# A nanobody against a bacterial HEPN domain protein

Our target was a HEPN domain-containing protein from bacteria, and the chain shown may be just one domain of it.

Target sequence: MKEFAATEWQRALRTLASGSQLVDTDPDSAASRAYYAAFHALTALFALRGQTFSKHSALRGALHRELIKTGQWSADIGRSYDFLIDMRETGDYGGLISVSQNDAGMALAKAESIIEAVKQYCPEFA

Starting nanobody sequence: EVQLVESGGGLVQAGGSLRLSCVASGITISDHLMAWYRQPPGNERDWVATIFSSYTYYADSVKGRFTVSRDNAKNTLYLQMNSLEPEDTATYYCWDFRNPIWGQGTLVTVSS

Predicted structure:
């Protein structure tokens, strides 16, 4: 679990950096990378707590139930993760409407906020 | 209200060094996800470096030569550029992902 958590943490960091490269040239992909960066960071956190998930919705549920509704994290973090879910869905299925450069940048900034919250919560990632 | 102002560009010989500054006003950039980009004359804007928290990432073309850093007390992002090459000639921009407004940039010209 600690080794898996460390691997997921490093993946979160690299994925955020990868998304930041794309905001100008491929905002849809940048938004998708922002979502996955946050997803990997939360996966790392819950893995340190002995929890793994087979579905993305289970991870979202655990975030809201265990960290947001308990008051350990502000509701803004929960809204940020839900925004990332929406942006990923838009980028993956957007038809004629793609993610804007500004929305992709915002997605990356929100993912960074979640990564920072995980870093503060988990001394192992300091 | 929110501004990012790049400075420190200029003309330099190949092999030289420059330090670029990006001063923020109207926001505090402490620990923000930020990046440096550059636009070579007549070309698209290219990613150079990203910083968030204590982590830094670089384009392959600049690894080992460029260093991004931040001074939170001065609300300033830096790009130290060493071993400059003519291919580094570009207008350099900083960007705060929370405030995605492009500034004027600062021109770096590297002569052979």
């Amino acid at each position: 679990m600690k080794e898996f958590a460390a691997t997921e943490w490093q993946r979160a960091l690299r994925t955020l950096a990868s998304g930041s490269q794309l905001v100008d040239t491929d905002p849809d992909s940048a938004a998708s990378r922002a979502y996955y960066a946050a997803f990997h960071a939360l996966t790392a956190l819950f893995a340190l707590r002995g929890q793994t998930f087979s579905k993305h919705s289970a991870l979202r549920g655990a975030l809201h139930r265990e960290l947001i509704k308990t008051g350990q994290w502000s509701a803004d973090i929960g809204r940020s993760y839900d925004f990332l879910i929406d942006m990923r869905e838009t980028g993956d299925y957007g038809g004629l409407i793609s993610v804007s450069q500004n929305d992709a940048g915002m997605a990356l900034a929100k993912a960074e906020s979640i990564i920072e919250a995980v870093k503060q919560y988990c001394p192992e990632f300091a | 209200e929110v501004q990012l102002v790049e400075s420190g560009g200029g003309l330099v010989q190949a092999g030289g060094s420059l330090r670029l500054s990006c001063v923020a006003s109207g926001i505090t950039i402490s620990d923000h996800l930020m990046a440096w980009y550059r636009q070579p004359p007549g070309n698209e804007r290219d990613w150079v470096a990203t910083i968030f928290s204590s982590y830094t990432y670089y384009a392959d073309s600049v690894k080992g030569r460029f260093t991004v850093s931040r001074d939170n007390a001065k609300n300033t992002l830096y790009l130290q550029m060493n071993s400059l090459e003519p291919e580094d000639t570009a207008t350099y921009y900083c960007w705060d992902f929370r405030n995605p407004i492009w500034g004027q940039g600062t021109l770096v010209t590297v002569s052979s």

Residues are numbered sequentially along each chain, not by an antibody scheme. All the structures and binding effects here were predicted by a model, and none is an experimental result.

Let's look at the site, a helical face of the target. It offered hydrophobic side chains such as Leu13, Leu16, Val23 and Leu108, the small residues Ala17 and Ser20, and a charged stretch made up of Glu112, Glu116 and Lys119. The starting nanobody met this face with Leu33 of CDR1, much of CDR2 and CDR3, and several framework residues. Each trial made one mutation in the working design, meaning the best nanobody up to that point.

## The CDR3 loop

Trial 1 was Pro100Ala, at a CDR3 proline that rested against the target's Asn102. Predicted binding was weaker. The alanine still touched Asn102, so the contacts offered no explanation. Proline restricts the backbone, though, and the loop may have relied on that stiffness.

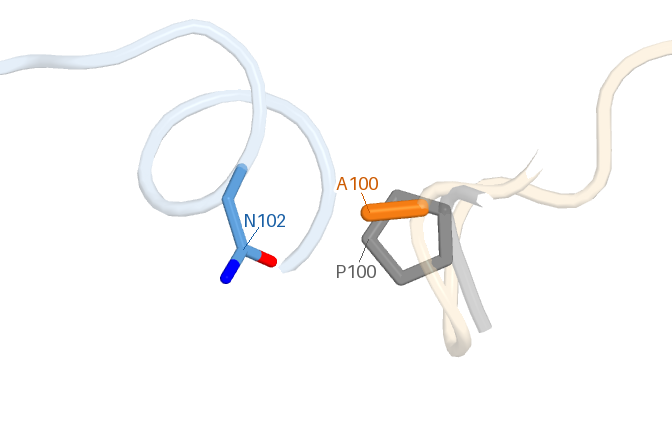
Pro100Ala beside the target's Asn102, with the old side chain in gray, the new one in orange and target residues in blue. The close-ups each come from a single predicted structure, whose polar contacts are dashed; the text follows the consensus of the predictions, so the two can differ.

Two positions away, Arg98 lay against the target's Ala109 and formed a salt bridge with Glu112. Trial 2 shortened it with Arg98Ala. This was expected to enhance affinity, and it became the working design. The salt bridge was gone and the alanine only grazed Ala109, so the gain did not come from any evident new contact. One possibility is that holding a long, flexible, charged side chain at the interface cost more than the bridge repaid.

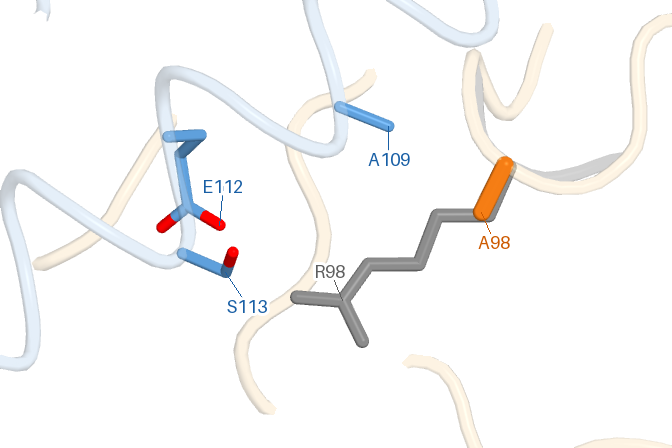
Arg98Ala with the target's Ala109, Glu112 and Ser113.

## CDR2 and the surface around Leu13 and Ala17

Now we move to CDR2, where Tyr57 leaned on the target's Ala17. In trial 3, Tyr57Val was predicted to bind far worse. The model could not settle on a placement for this nanobody, which left no new contacts to inspect. An alanine offers a low surface that a flat ring can cover, and valine was probably too short to do the same.

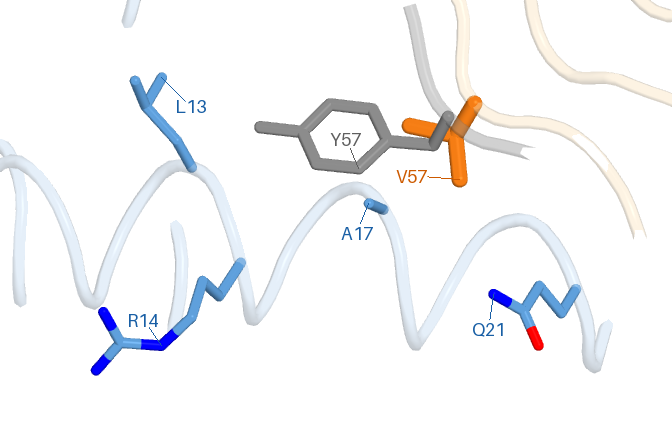
Tyr57Val with the target's Leu13, Arg14, Ala17 and Gln21.

Ser53, in the same loop, made hydrogen bonds to the target's Glu116 and Lys119. Trial 4 tried another neutral, polar side chain, Ser53Asn. The calculation strongly disfavored it and returned no reliable complex. Asparagine can donate and accept hydrogen bonds, but its amide may have been poorly placed for these particular partners.

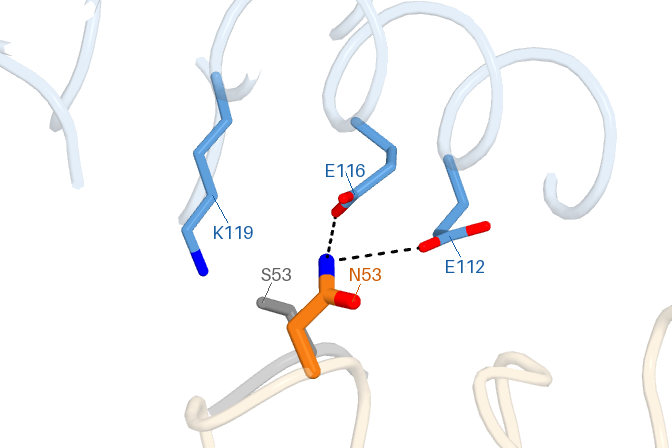
Ser53Asn with the target's Glu112, Glu116 and Lys119.

Next door, the nanobody's Phe52 sat against the target's Leu13, Leu16 and Glu112. Trial 5 enlarged the ring with Phe52Trp. Predicted binding was much weaker, and the position of the nanobody became uncertain. A likely reading is that phenylalanine fitted this largely hydrophobic spot closely, leaving little room for an indole.

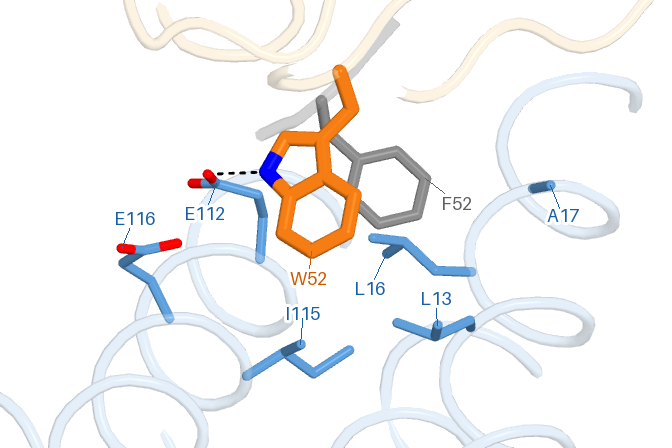
Phe52Trp among the target's Leu13, Leu16, Ala17, Glu112, Ile115 and Glu116.

## Around the target's Leu108

Leu33, in CDR1, made contact with the target's Leu16, Leu108 and Glu112. In trial 6 it became an acid, Leu33Asp, and the mutation was expected to reduce affinity sharply. The modelled nanobody adopted a different pose, in which Asp33 formed a salt bridge with the target's Arg49 and touched Gln72 and Tyr121. Presumably the original site could not accommodate a negative charge between leucines and next to a glutamate. Notice that the new salt bridge was no sign of progress, since it belonged to a much poorer design.

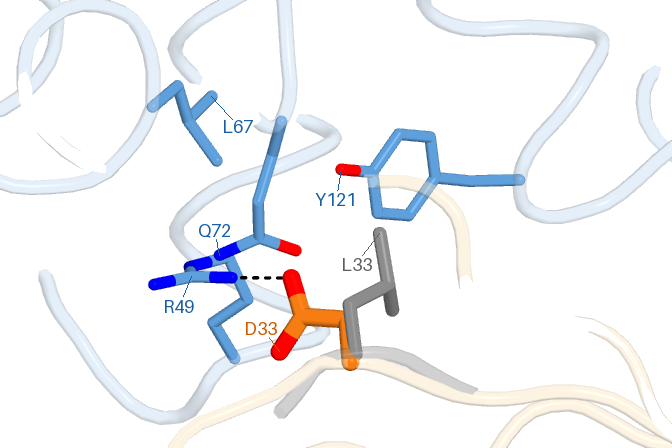
Leu33Asp in an overlay of the two nanobodies, with the target's Arg49, Leu67, Gln72 and Tyr121.

Phe97 reached in from CDR3 to cover the target's Ser20, Val23, Gly105 and Leu108. Trial 7, Phe97Ile, kept the side chain hydrophobic while changing its shape. This variant was predicted to bind far more weakly, and no convincing arrangement of the two proteins emerged. Hydrophobicity alone was apparently not enough. Glycine and serine leave a shallow space on a helical surface, which a broad ring probably filled better than a short, branched chain.

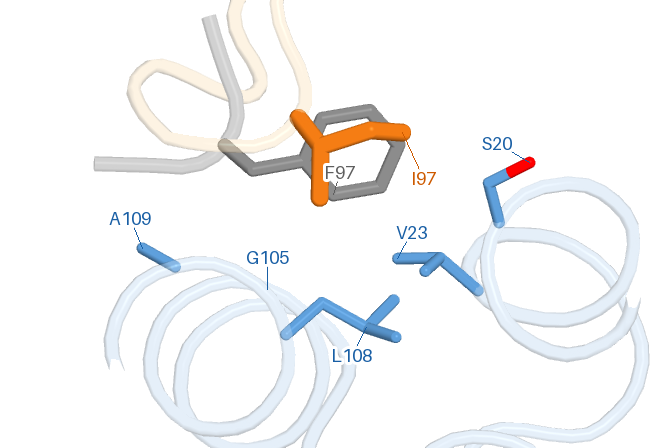
Phe97Ile with the target's Ser20, Val23, Gly105, Leu108 and Ala109.

Trial 8 returned to Pro100 and its contact with the target's Asn102, this time with Pro100Leu. Expected affinity fell steeply, and the model gave no trustworthy pose. Both a small and a larger replacement had now done worse than proline. That fits the idea that its ring shaped the loop, with leucine perhaps adding crowding as well.

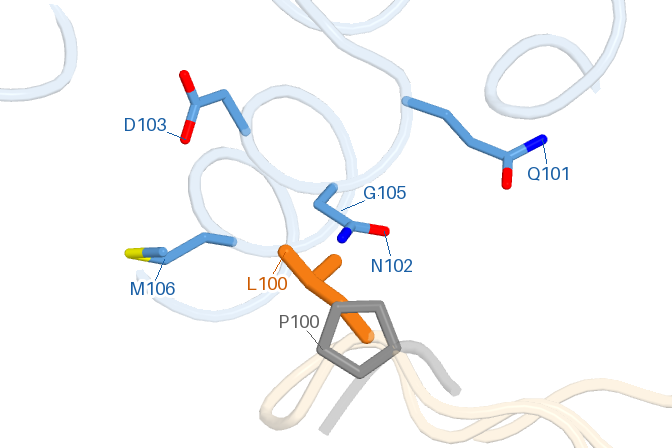
Pro100Leu overlaid on the working design's pose, near the target's Gln101, Asn102, Asp103, Gly105 and Met106.

## From CDR2 to CDR1, along Leu13, Glu112 and Lys119

What about a larger ring over the target's Ala17? Trial 9 replaced the tyrosine lying there, Tyr57Trp. The variant was strongly disfavored by the calculation. Tryptophan touched Leu13 as well as Ala17, and the nanobody's Phe52 picked up the target's Ile115. However, Ser53 lost its hydrogen bond to the target's Glu116, and framework-adjacent Trp95 in CDR3 came away from the target's Val23. The bulkier ring may have disturbed how the nanobody sat. Taken with the valine result, this suggested that tyrosine was about the size this position needed.

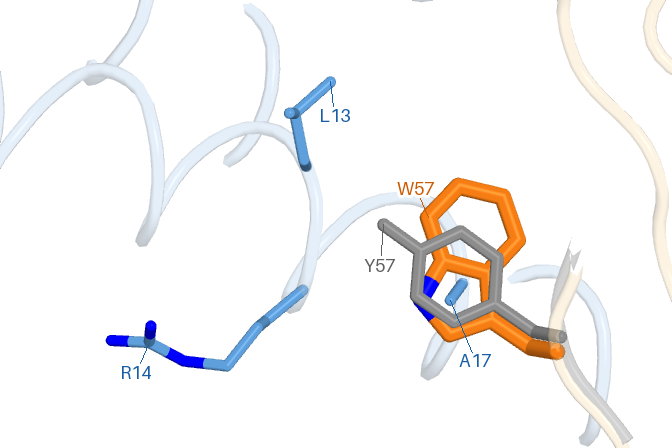
Tyr57Trp with the target's Leu13, Arg14 and Ala17.

In trial 10, Ser53Glu put a negative charge in place of the serine that hydrogen-bonded to the target's Glu116 and Lys119. The nanobody was predicted to bind more tightly, so this mutation joined Arg98Ala in the working design. Glu53 formed a salt bridge with Lys119 and lay against Leu13. Glutamate probably supplied reach and charge that asparagine had lacked.

The whole pose shifted too. The nanobody's Leu33 gave up its packing against Leu108 and Glu112, but gained a contact with Ser20 and a hydrogen bond from its own backbone to Glu112. Phe52 now touched the target's Ala17, while framework Tyr37 lost its hydrogen bond to the backbone of the target's Ser20. So the benefit may have come partly from this reseating.

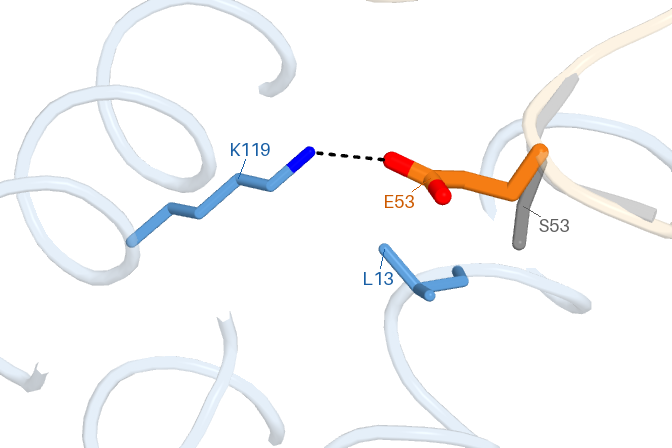
Ser53Glu in an overlay of the two nanobodies, with the target's Leu13 and Lys119.

In that new pose, Tyr55 of CDR2 hydrogen-bonded to the target's Gln10 and rested on Leu13 and Arg14. Trial 11 was Tyr55Val. It was predicted to bind worse. Valine kept Leu13 and Arg14 and added Ala17, but it had no polar group for Gln10. Elsewhere, the nanobody's Phe52 traded Ala17 for Glu112, and its Asp31 came close to the like-charged Glu116 of the target. The missing hydrogen bond and that repulsion could both have contributed.

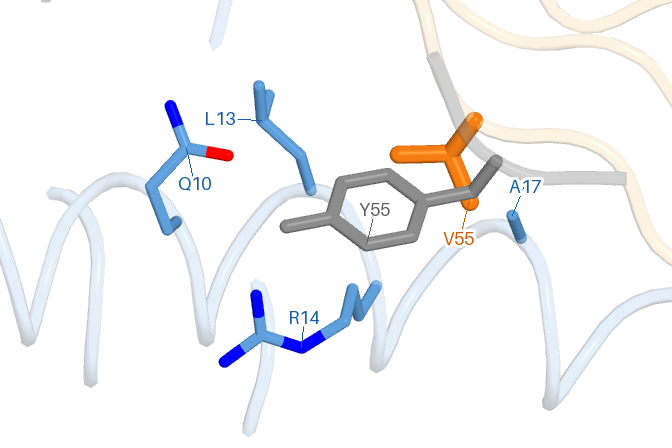
Tyr55Val with the target's Gln10, Leu13, Arg14 and Ala17.

His32, in CDR1, only brushed the target's Glu112. Trial 12 changed it to arginine, His32Arg. Predicted binding was stronger, and the working design now carried Arg32 along with Glu53 and Ala98. The arginine made just as little contact with Glu112, so direct interactions did not account for the result. A positive charge near this acidic stretch may have helped at a distance, although the Arg98Ala result warns us against making that a general rule.

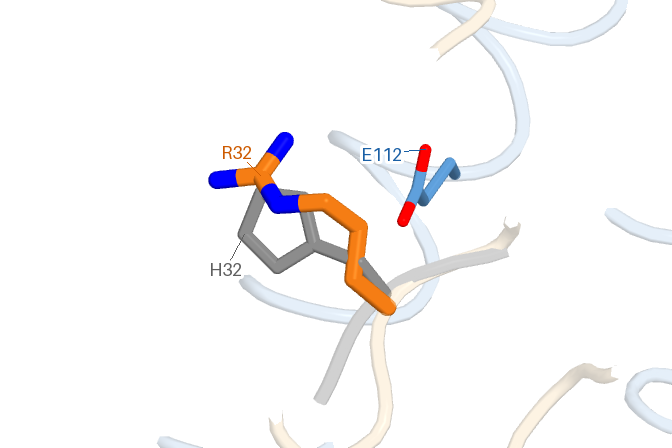
His32Arg near the target's Glu112.

## The nanobody's rings and Leu33

By this point Phe97 lay on the target's Ser20 and Leu108. Trial 13 introduced an arginine here as well, Phe97Arg. The mutation was expected to reduce affinity greatly, and the nanobody could not be placed with any certainty. Like isoleucine, arginine lacked the phenyl ring, and it would also have brought a charge against a leucine. The two results together pointed to a need for a flat, nonpolar side chain.

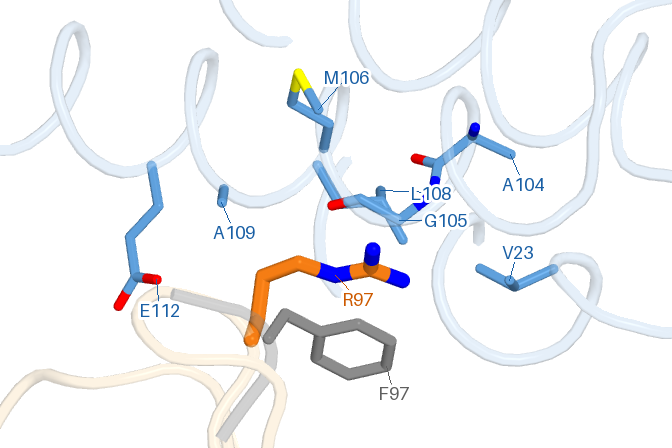
Phe97Arg overlaid on the working design's pose, with target residues including Val23, Gly105, Leu108 and Glu112.

Trial 14 revisited Tyr55, still bonded to the target's Gln10 and lying on Leu13 and Arg14, with Tyr55His. This nanobody was predicted to bind much more weakly, with no dependable model of the complex. Histidine is shorter and more polar than tyrosine, so it may have neither reached Gln10 nor packed well on Leu13. Valine had at least offered a nonpolar surface, which could be why it lost less.

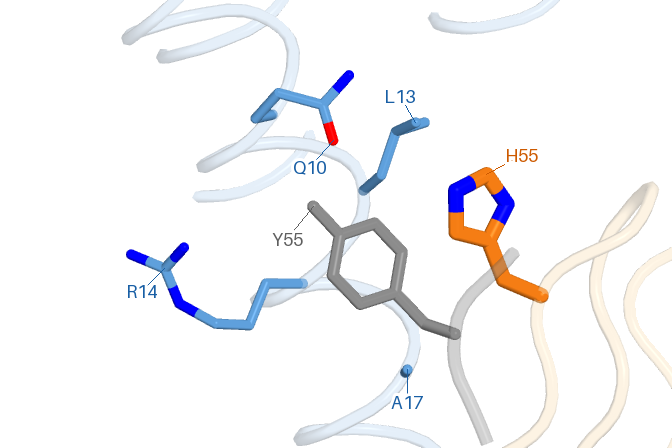
Tyr55His with the target's Gln10, Leu13, Arg14 and Ala17.

Leu33 now touched the target's Leu16, with its backbone hydrogen-bonded to Glu112. In trial 15, Leu33Phe made it larger and aromatic. The calculation disfavored this heavily and left the binding mode unresolved. The ring may have been too bulky to let the backbone stay near Glu112.

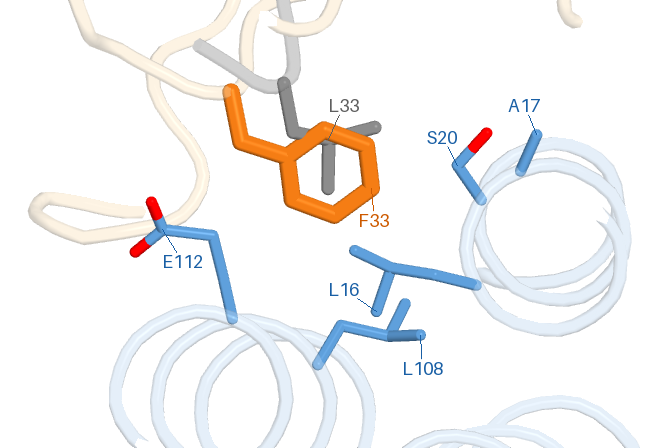
Leu33Phe with the target's Leu16, Ala17, Ser20, Leu108 and Glu112.

Trial 16 went the other way with that same leucine against the target's Leu16, using the small, polar substitution Leu33Ser. Predicted binding was far weaker, and again no credible pose was found. Serine could in principle make the same backbone hydrogen bond, but it would probably leave Leu16 poorly covered. With aspartate and phenylalanine also disfavored, the position seemed to require both leucine's size and its nonpolar character.

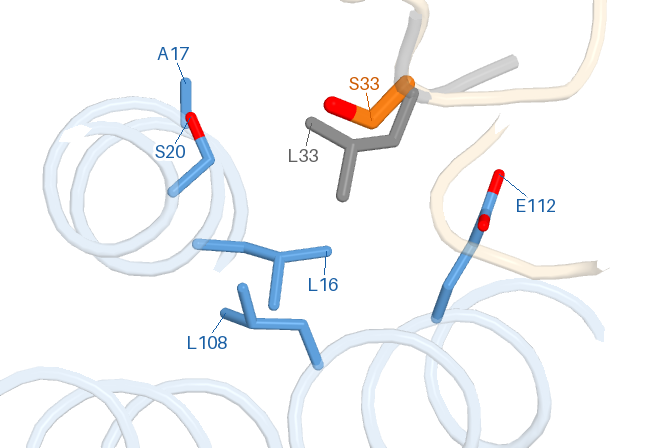
Leu33Ser overlaid on the working design's pose, with the target's Leu16, Ala17, Ser20, Leu108 and Glu112.

Phe52 was now nestled among the target's Leu13, Leu16, Ala17 and Ile115. Trial 17 swapped its ring for an imidazole, Phe52His. The variant was predicted to bind far worse, and its orientation on the target was unclear. Those neighbors offered no side-chain partners for histidine's nitrogens. It appears that histidine was too polar here, where tryptophan had been too large.

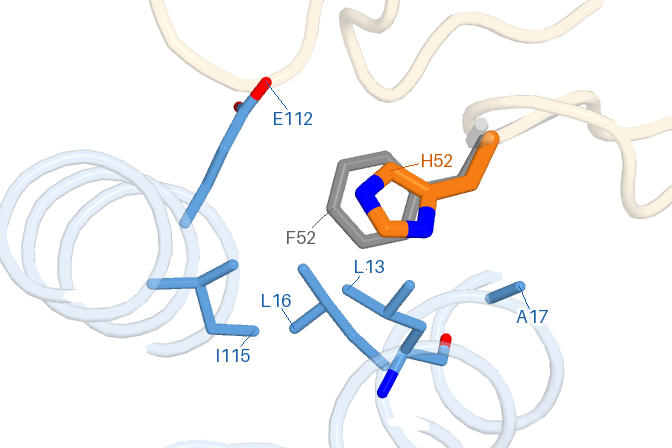
Phe52His with the target's Leu13, Leu16, Ala17, Glu112 and Ile115.

## What this surface asks of a nanobody

The best design overall was the one from trial 12, carrying His32Arg, Ser53Glu and Arg98Ala. It was predicted to bind far better than the starting nanobody, and its interface was modelled with confidence.

Final nanobody sequence: EVQLVESGGGLVQAGGSLRLSCVASGITISDRLMAWYRQPPGNERDWVATIFESYTYYADSVKGRFTVSRDNAKNTLYLQMNSLEPEDTATYYCWDFANPIWGQGTLVTVSS

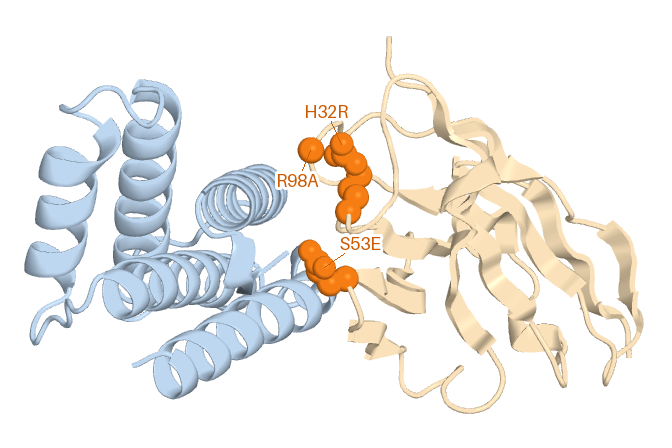
The whole final complex, with the target in pale blue, the nanobody in pale orange and the side chains that differ from the start as orange spheres.

So what should we take away? The predictions favored a closely fitted hydrophobic center: Phe52 on the target's Leu13, Leu16, Ala17 and Ile115, Leu33 on Leu16, and Phe97 on Ser20 and Leu108. They favored tyrosine at position 55, where it reached the target's Gln10, and at position 57, over Ala17 and Ser18. Proline was preferred at 100, possibly for loop shape. The nanobody's Trp47, against Gln21, and Thr50, hydrogen-bonded to Ser20, also contributed contacts but were never varied.

Around that center, the predictions favored glutamate at 53 to pair with the target's Lys119, which also formed a salt bridge with the nanobody's Asp31 in the final model. They preferred arginine at 32 and alanine at 98, for reasons the contacts left open. The nanobody's Asp96 remained close to the like-charged Glu112 of the target, and changing it was not tested.

The mutations to avoid, by these calculations, were those that put charged or polar side chains into the center, enlarged Leu33, Phe52 or Tyr57, or traded an aromatic ring for a short, branched side chain. The predicted gains all came from changing polar and charged residues around a hydrophobic center whose side chains stayed the same.